The target was an anti-anti-sigma factor from Gammaproteobacteria.

Target sequence: MIELHRNGQRLAIAGELTIYHAAEVHAALVPLYAETELDIDLSGVSEFDTSGVQVLLLAKREMAQAGHALRLSGHSQAVLDVFALLELGGLFGDPQLLPAGGAPA

Starting minibinder sequence: SELDEEFKELLLKLFFKNVRRLRRAAKRVEEAEGEEAEARFEAFERLYKKIRALANLLKEYDDEETKEAMKEVEKIYERVARAIKSQ

Structure prediction before any mutation:
């Protein structure tokens, strides 16, 4: 099960961002590459695999090639586990800052 | 596909980066004794597990360099684990 909710330049993804739904999410993202900024909210992602990673990597590259900004936010634990394995935090910036766990000044 | 090749390159870069980390961590374990060696072994083992997970992802690409590197990684693991077990 996958649910996608767009509000302006933000796309919220809920459910399984996996091999079974990656193509659907990719198709939903393609038209959004035209936005000068895009925020993908991953807080509802309940399952995540390397197909999901590839979707996000493609989005990052397409936005960068267009000179547009891509931000990932709200990483669920399922997403965080895969990001840790693949050391993706630096590649996509630092998307996990919003809980009170930020570095002190 | 082009995306698939870029993902493979990312995985390969990460895999070999961690193999280099594993080699250094192995030396750090072997240079220590007692509780210090055990603590360093925990870090070494986390690297080993990560490398195995990355190698498993790379199996779909049938990459020969990865297969050869994993033979070395397994030998390093056996050597370091034996050293910890003996003292």

All structures and binding effects here were computed rather than measured, so experiments might show something different.

In the first trial, predicted affinity following Leu14Val, with the starting design as reference, increased. On the binder's first helix, valine kept leucine's contacts with target Leu86 and Glu87, while binder Lys50 gained a hydrogen bond to the backbone of target Ala84. The shorter side chain may have let the binder settle more comfortably. This design became the template, the best so far, on which the next trial was built.

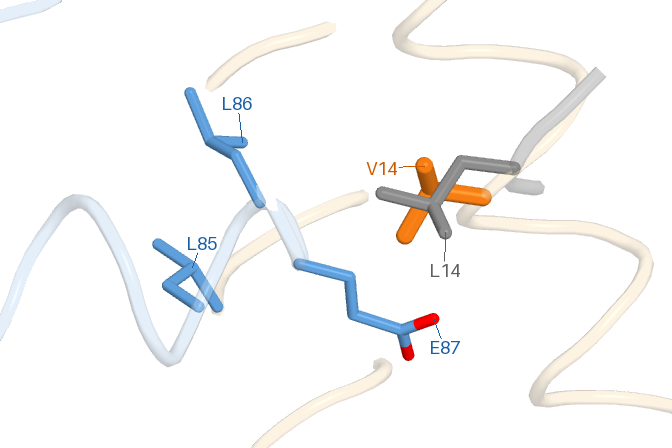
Leu14Val beside target Leu85, Leu86 and Glu87, with the old side chain gray, the new one orange and target residues blue. Each close-up shows one of several predicted models, with close polar atoms joined by dashes; the text follows the consensus of the predictions, so the two can differ.

Here's what Leu3Ile, Glu9Lys and Lys17Arg did to this binder: they raised predicted affinity. All three lay on the first helix. Position 3 kept its contact with target Leu58 and traded Gln54 for Leu57, a greasier partner. Arg17 preserved the salt bridge to target Glu87, and position 9 had no lasting contact before or after. No mutation could be credited alone, and all three entered the template.

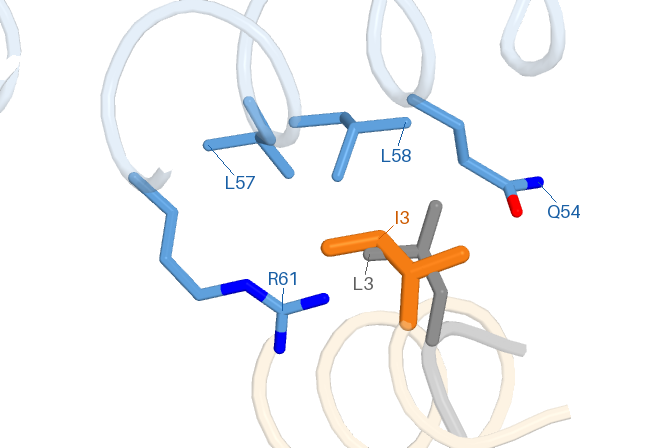
Leu3Ile near target Gln54, Leu57, Leu58 and Arg61.

The model suggested that Glu60Gln, Thr66Val and Glu68Arg left affinity about where it was. These positions, on the second and third helices, had no steady hold on the target in either form, which probably explained the indifference. The template stayed.

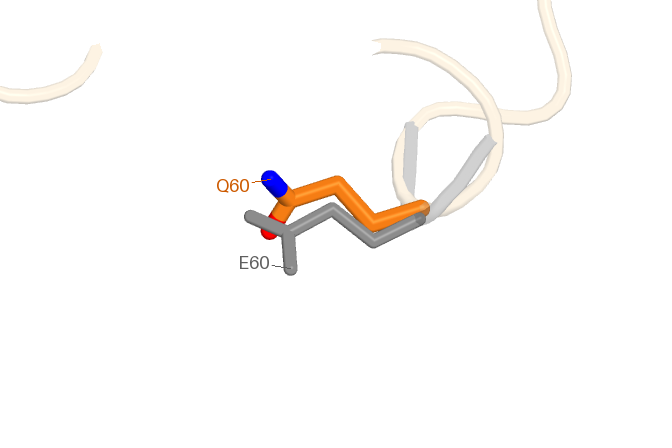
Glu60Gln, with no target residue close enough to draw.

Computed affinity following Leu57Ala, relative to the template, fell sharply. The binder's Leu57, on the second helix, had rested against target Thr50, and alanine no longer reached the target. A new contact between binder Leu11 and target Leu86 did not compensate. The site seemed to need more nonpolar bulk than a methyl group, and leucine was kept.

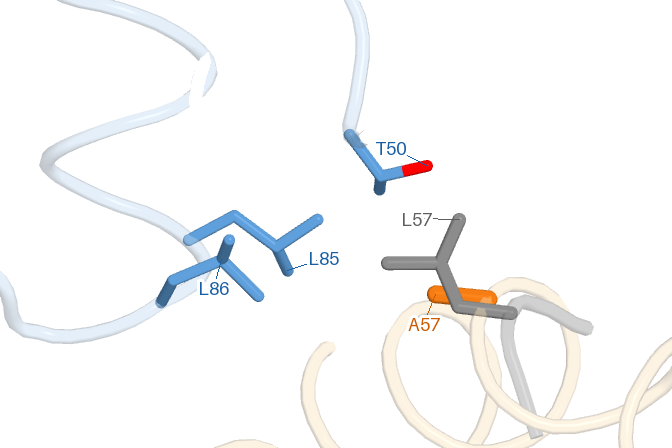
Leu57Ala near target Thr50, Leu85 and Leu86.

Asp4Arg, Leu10Tyr and Leu11Ala together raised predicted affinity. On the first helix, Arg4 lay against target Gln54, which aspartate had only grazed. Tyr10 kept leucine's contact with target Leu88, added Leu91, and hydrogen-bonded to the backbone of Leu86 and Glu87. Position 11 only brushed target Leu86 either way. Binder Phe7 also reached target Leu88 and Leu91, although binder Lys50 lost its backbone hydrogen bond. Tyrosine, pairing a broad ring with a hydroxyl, was a plausible contributor, but the three were tested together and carried forward together.

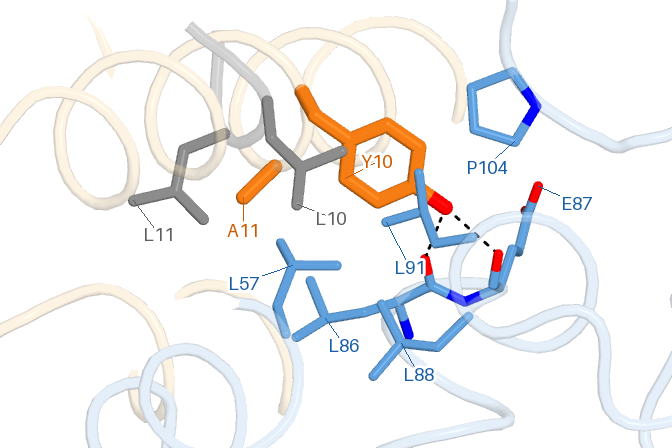
Leu10Tyr and Leu11Ala near target Leu86, Glu87, Leu88 and Leu91.

The model suggested that Tyr10Asn left affinity far lower than before. Asparagine lost both the backbone hydrogen bonds and the packing, merely grazing target Leu91, and binder Phe7 slipped off that same leucine. Being polar was apparently not enough, since the hydroxyl had needed the ring's reach to meet the backbone. Tyr10 stayed.

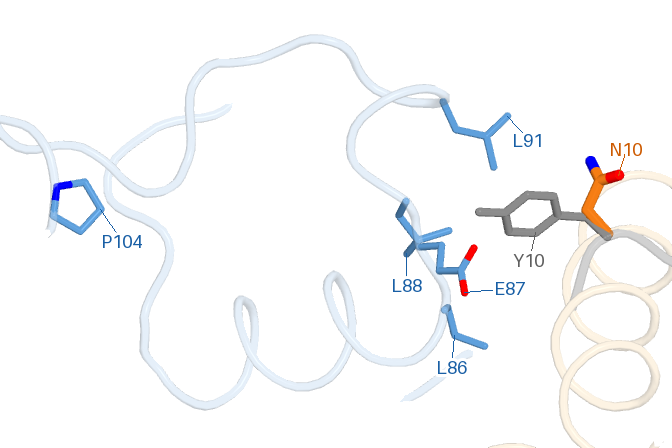
Tyr10Asn near target Leu86, Glu87, Leu88 and Leu91.

Predicted affinity following Ile3Asp, Leu57Ile and Tyr61Glu dropped steeply against the template. Asp3 formed a salt bridge with target Arg61 but gave up packing on Gln54, Leu57 and Leu58. In the template, the binder's Leu57 now touched target Asp49, Thr50, Val82 and Leu86, whereas isoleucine met only Thr50 and Leu85. Glu61 lost tyrosine's packing on target Thr50 and its hydrogen bond to Gln54. Replacing nonpolar surface with charge was probably costly, though the blame could not be divided. None was kept.

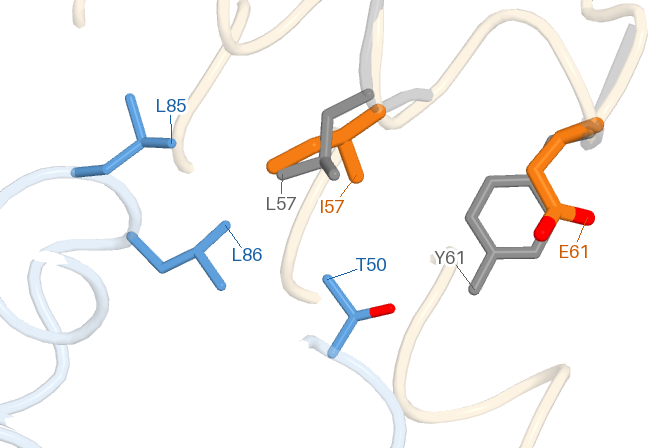
Leu57Ile and Tyr61Glu near target Thr50, Leu85 and Leu86, with the old binder laid onto the new pose.

Here's what Phe7Leu did: it kept predicted affinity roughly unchanged. Phenylalanine had spanned target Thr50, Val53, Gln54, Leu57, Leu86, Leu88 and Leu91. Leucine held only Thr50, Val53 and Gln54, and binder Tyr61 lost its hydrogen bond. Covering that smaller patch was apparently enough, but with no gain, the template kept Phe7.

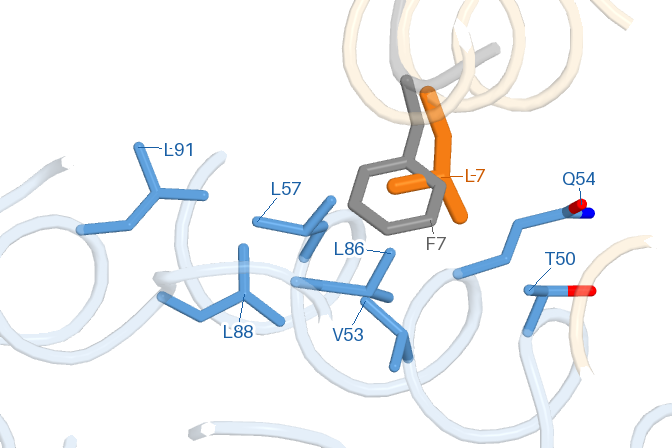
Phe7Leu among target Thr50, Val53, Gln54, Leu57, Leu86, Leu88 and Leu91.

In the model, Arg17Asn, Lys50Arg and Leu54Tyr left affinity much lower. Asn17 lost the salt bridge to target Glu87. On the second helix, Arg50 made its own bridge to Glu87 and hydrogen-bonded to the backbone of target Ala84 and Leu85, while Tyr54 touched Leu85 and Leu86 as leucine had. Elsewhere, binder Glu2 replaced Glu6 as the partner of target Arg61, and Phe7 lost some packing. The lost bridge or crowding by tyrosine might have outweighed the new bonds. All three were dropped.

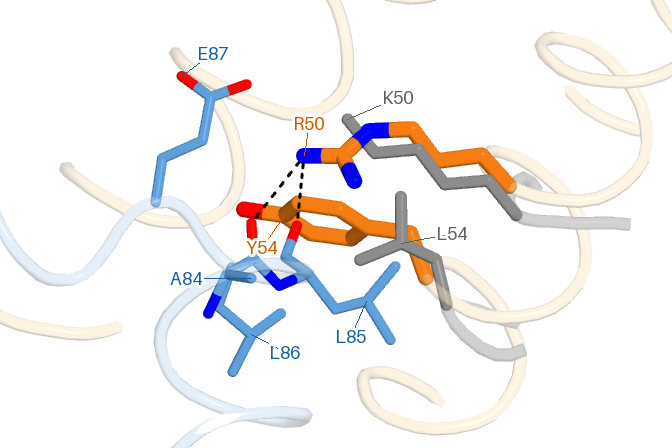
Lys50Arg and Leu54Tyr near target Ala84, Leu85, Leu86 and Glu87.

Computed affinity following Phe7Ala, with the template as reference, decreased greatly. Of the ring's partners, alanine retained only target Gln54. Since leucine had been tolerated, the position seemed to need a sizeable hydrophobic side chain over target Thr50 and Val53, though not necessarily an aromatic one. Phe7 remained.

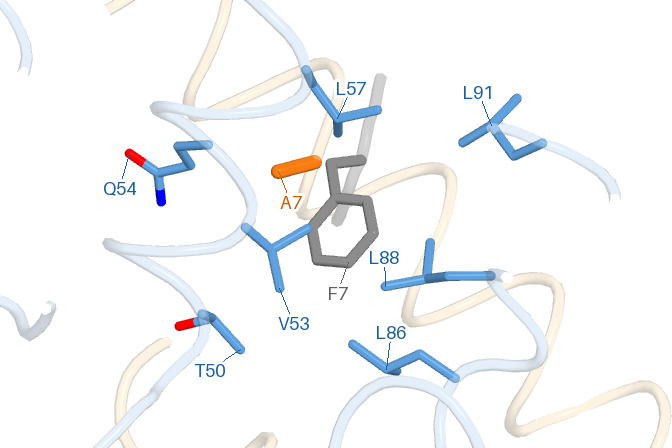
Phe7Ala among target Thr50, Val53, Gln54, Leu57, Leu86, Leu88 and Leu91.

Here's what Leu57Trp did to the binder: it lowered predicted affinity. Tryptophan kept all of leucine's partners and added target Leu85, while binder Phe7 lost target Leu88 and Leu91. More contacts at one position did not mean a better fit, perhaps because the large ring nudged the binder out of place. With alanine also disfavored, an intermediate size looked best, and leucine stayed.

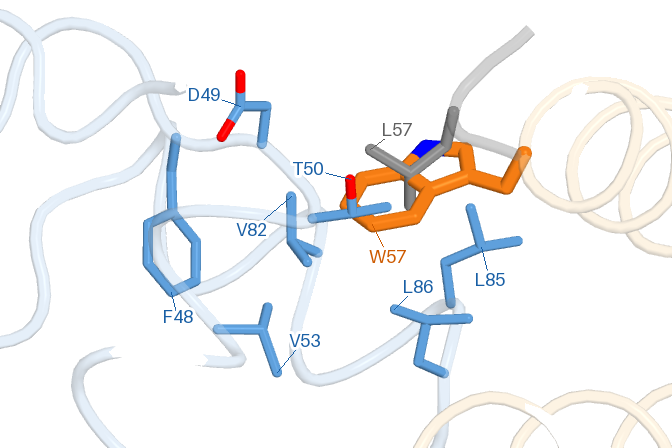
Leu57Trp near target Asp49, Thr50, Val82, Leu85 and Leu86.

The model suggested that Arg4Tyr left affinity essentially where it was. Tyrosine leaned on target Gln54 as arginine had, so the positive charge seemed dispensable. Binder Phe7 again lost target Leu88 and Leu91, this time without evident cost. The template was unchanged.

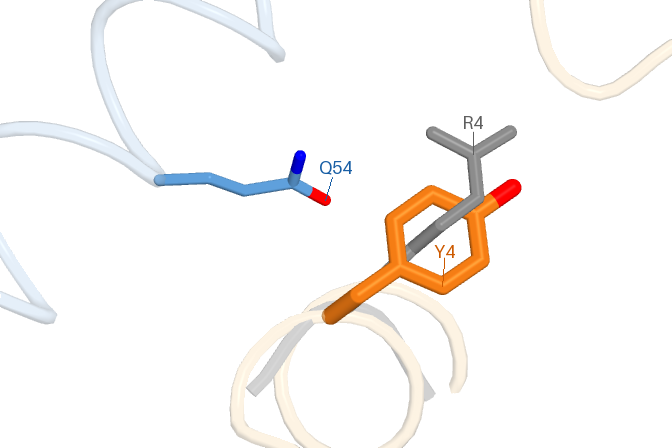
Arg4Tyr beside target Gln54.

Predicted affinity following Arg4Thr was about level with the template's. Even this small side chain touched target Gln54, and Phe7 shed the same contacts. Position 4 therefore appeared to accept quite different sizes and chemistries. Arg4 was retained.

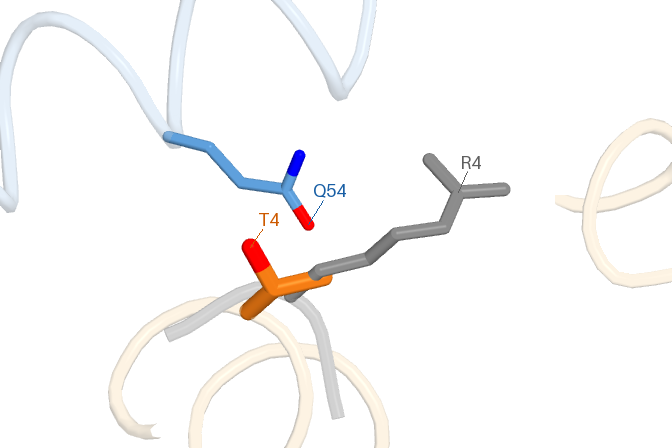
Arg4Thr beside target Gln54.

Leu54Ile raised the binder's predicted affinity. On the second helix, isoleucine kept target Leu85 but released Leu86, and the binder's Leu57 left target Thr50. Those losses did not explain the gain, although branching closer to the backbone may have suited the space beside Leu85. Ile54 entered the template.

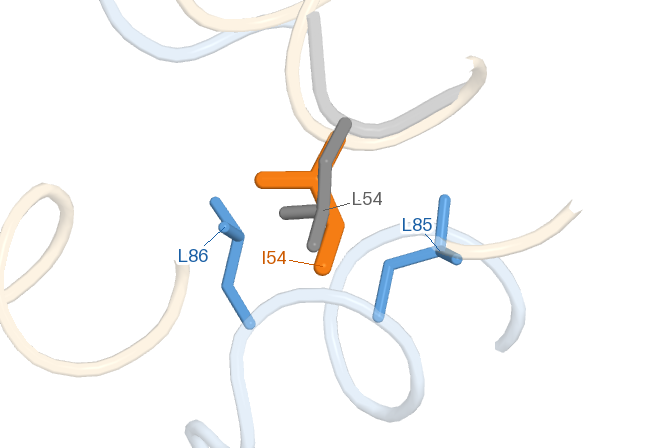
Leu54Ile beside target Leu85 and Leu86.

According to the model, Lys13Glu left affinity much as before. Lysine, on the first helix, had made no steady contact, and glutamate only skimmed target Pro99, which binder Tyr10 now also touched. The charge reversal was probably too peripheral to matter, and it was not adopted.

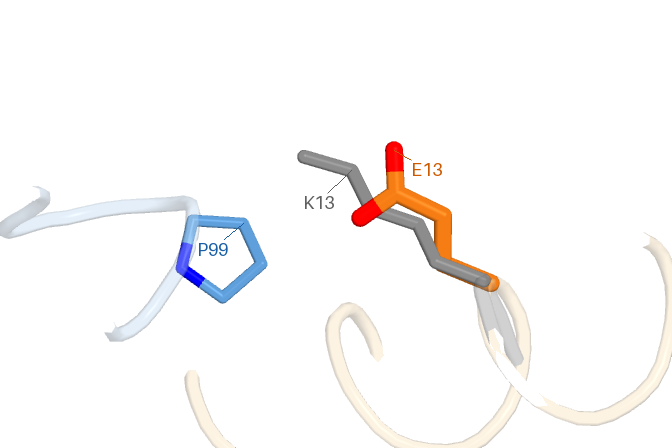
Lys13Glu near target Pro99.

Computed affinity following Lys59Glu, compared with the template, decreased. Neither side chain at this second-helix position engaged the target, and the only gain was binder Lys50 touching target Leu85, so contacts offered no explanation. A negative charge next to binder Glu60 may have been unfavorable. Lys59 was kept.

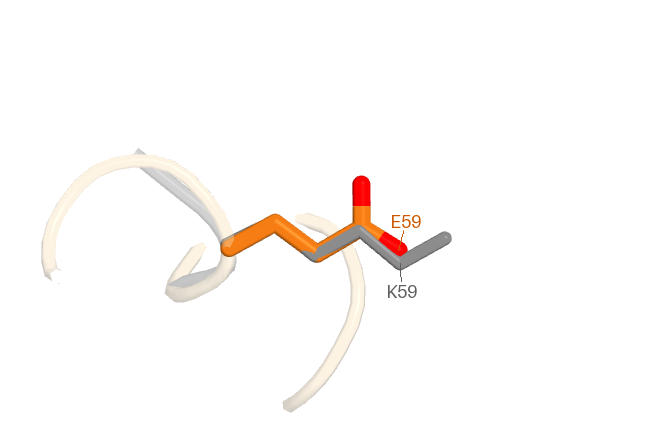
Lys59Glu, with no target residue close enough to draw.

Here's what Ile51Leu, Glu65Asp and Ala83Ile did: they kept predicted affinity about the same. Position 51 on the second helix and the other two on the third stayed clear of the target, consistent with the small effect. The template stood.

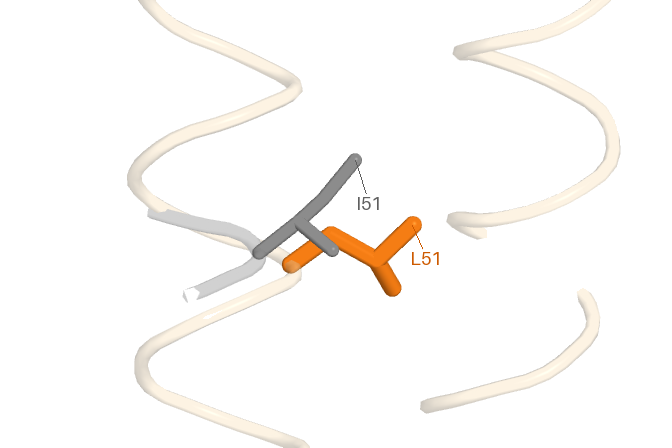
Ile51Leu, with no target residue close enough to draw.

The model suggested that Phe7Tyr, Tyr10Leu and Tyr61Phe left affinity lower than before. Tyr7 lost target Leu86, Leu88 and Leu91. Leu10 packed against target Leu57, Leu88 and Leu91 but could not make tyrosine's backbone hydrogen bonds, and Phe61 lost both target Thr50 and Gln54. Binder Asn18 and Arg21 gained polar links to target Glu87, without rescuing the design. The two missing hydroxyls may have mattered, though no mutation was isolated, and none was kept.

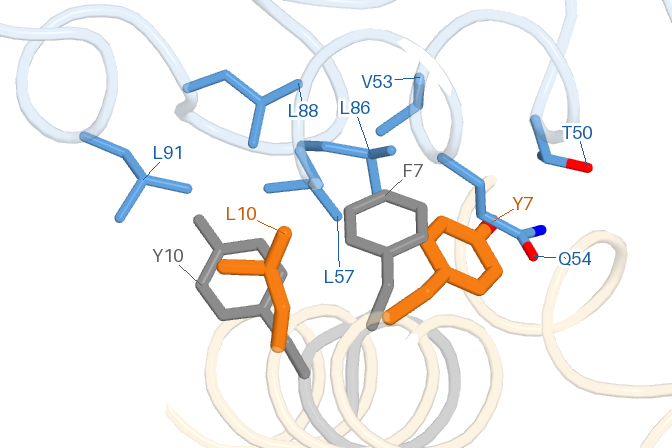
Phe7Tyr and Tyr10Leu near target Thr50, Val53, Gln54, Leu86, Leu88 and Leu91.

The best design overall was thus the one completed by Leu54Ile. It also carried Leu3Ile, Asp4Arg, Glu9Lys, Leu10Tyr, Leu11Ala, Leu14Val and Lys17Arg. Its predicted binding was far better than the starting design's, and its interface was modelled with confidence.

Final sequence: SEIREEFKKYALKVFFRNVRRLRRAAKRVEEAEGEEAEARFEAFERLYKKIRAIANLLKEYDDEETKEAMKEVEKIYERVARAIKSQ

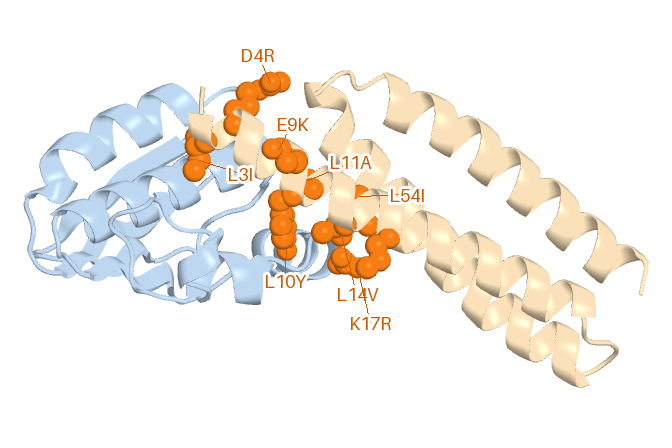
The final complex, with the target pale blue, the binder pale orange and side chains that differ from the start as orange spheres.

So what did this target want? The predictions favored hydrophobic side chains of well-matched size on the binder's first two helices. That meant phenylalanine or leucine at 7 over target Thr50 and Val53, and leucine at 57 against target Val82, Leu85 and Leu86. Valine at 14 and isoleucine at 54, beside target Leu86 and Leu85 respectively, each improved on leucine. At 10, they favored tyrosine, which could both pack on target Leu91 and bond to the backbone of Leu86 and Glu87.

With less direct evidence, they favored Ile3 against target Leu57 and Leu58, Tyr61 at target Thr50 and Gln54, and salt bridges from Arg17 to target Glu87 and from Glu6 to target Arg61. Binder positions 4 and 13 were tolerant. The predictions argued against alanine at 7 or 57, tryptophan at 57, asparagine at 10 and glutamate at 59, and against assuming that extra contacts would mean tighter binding.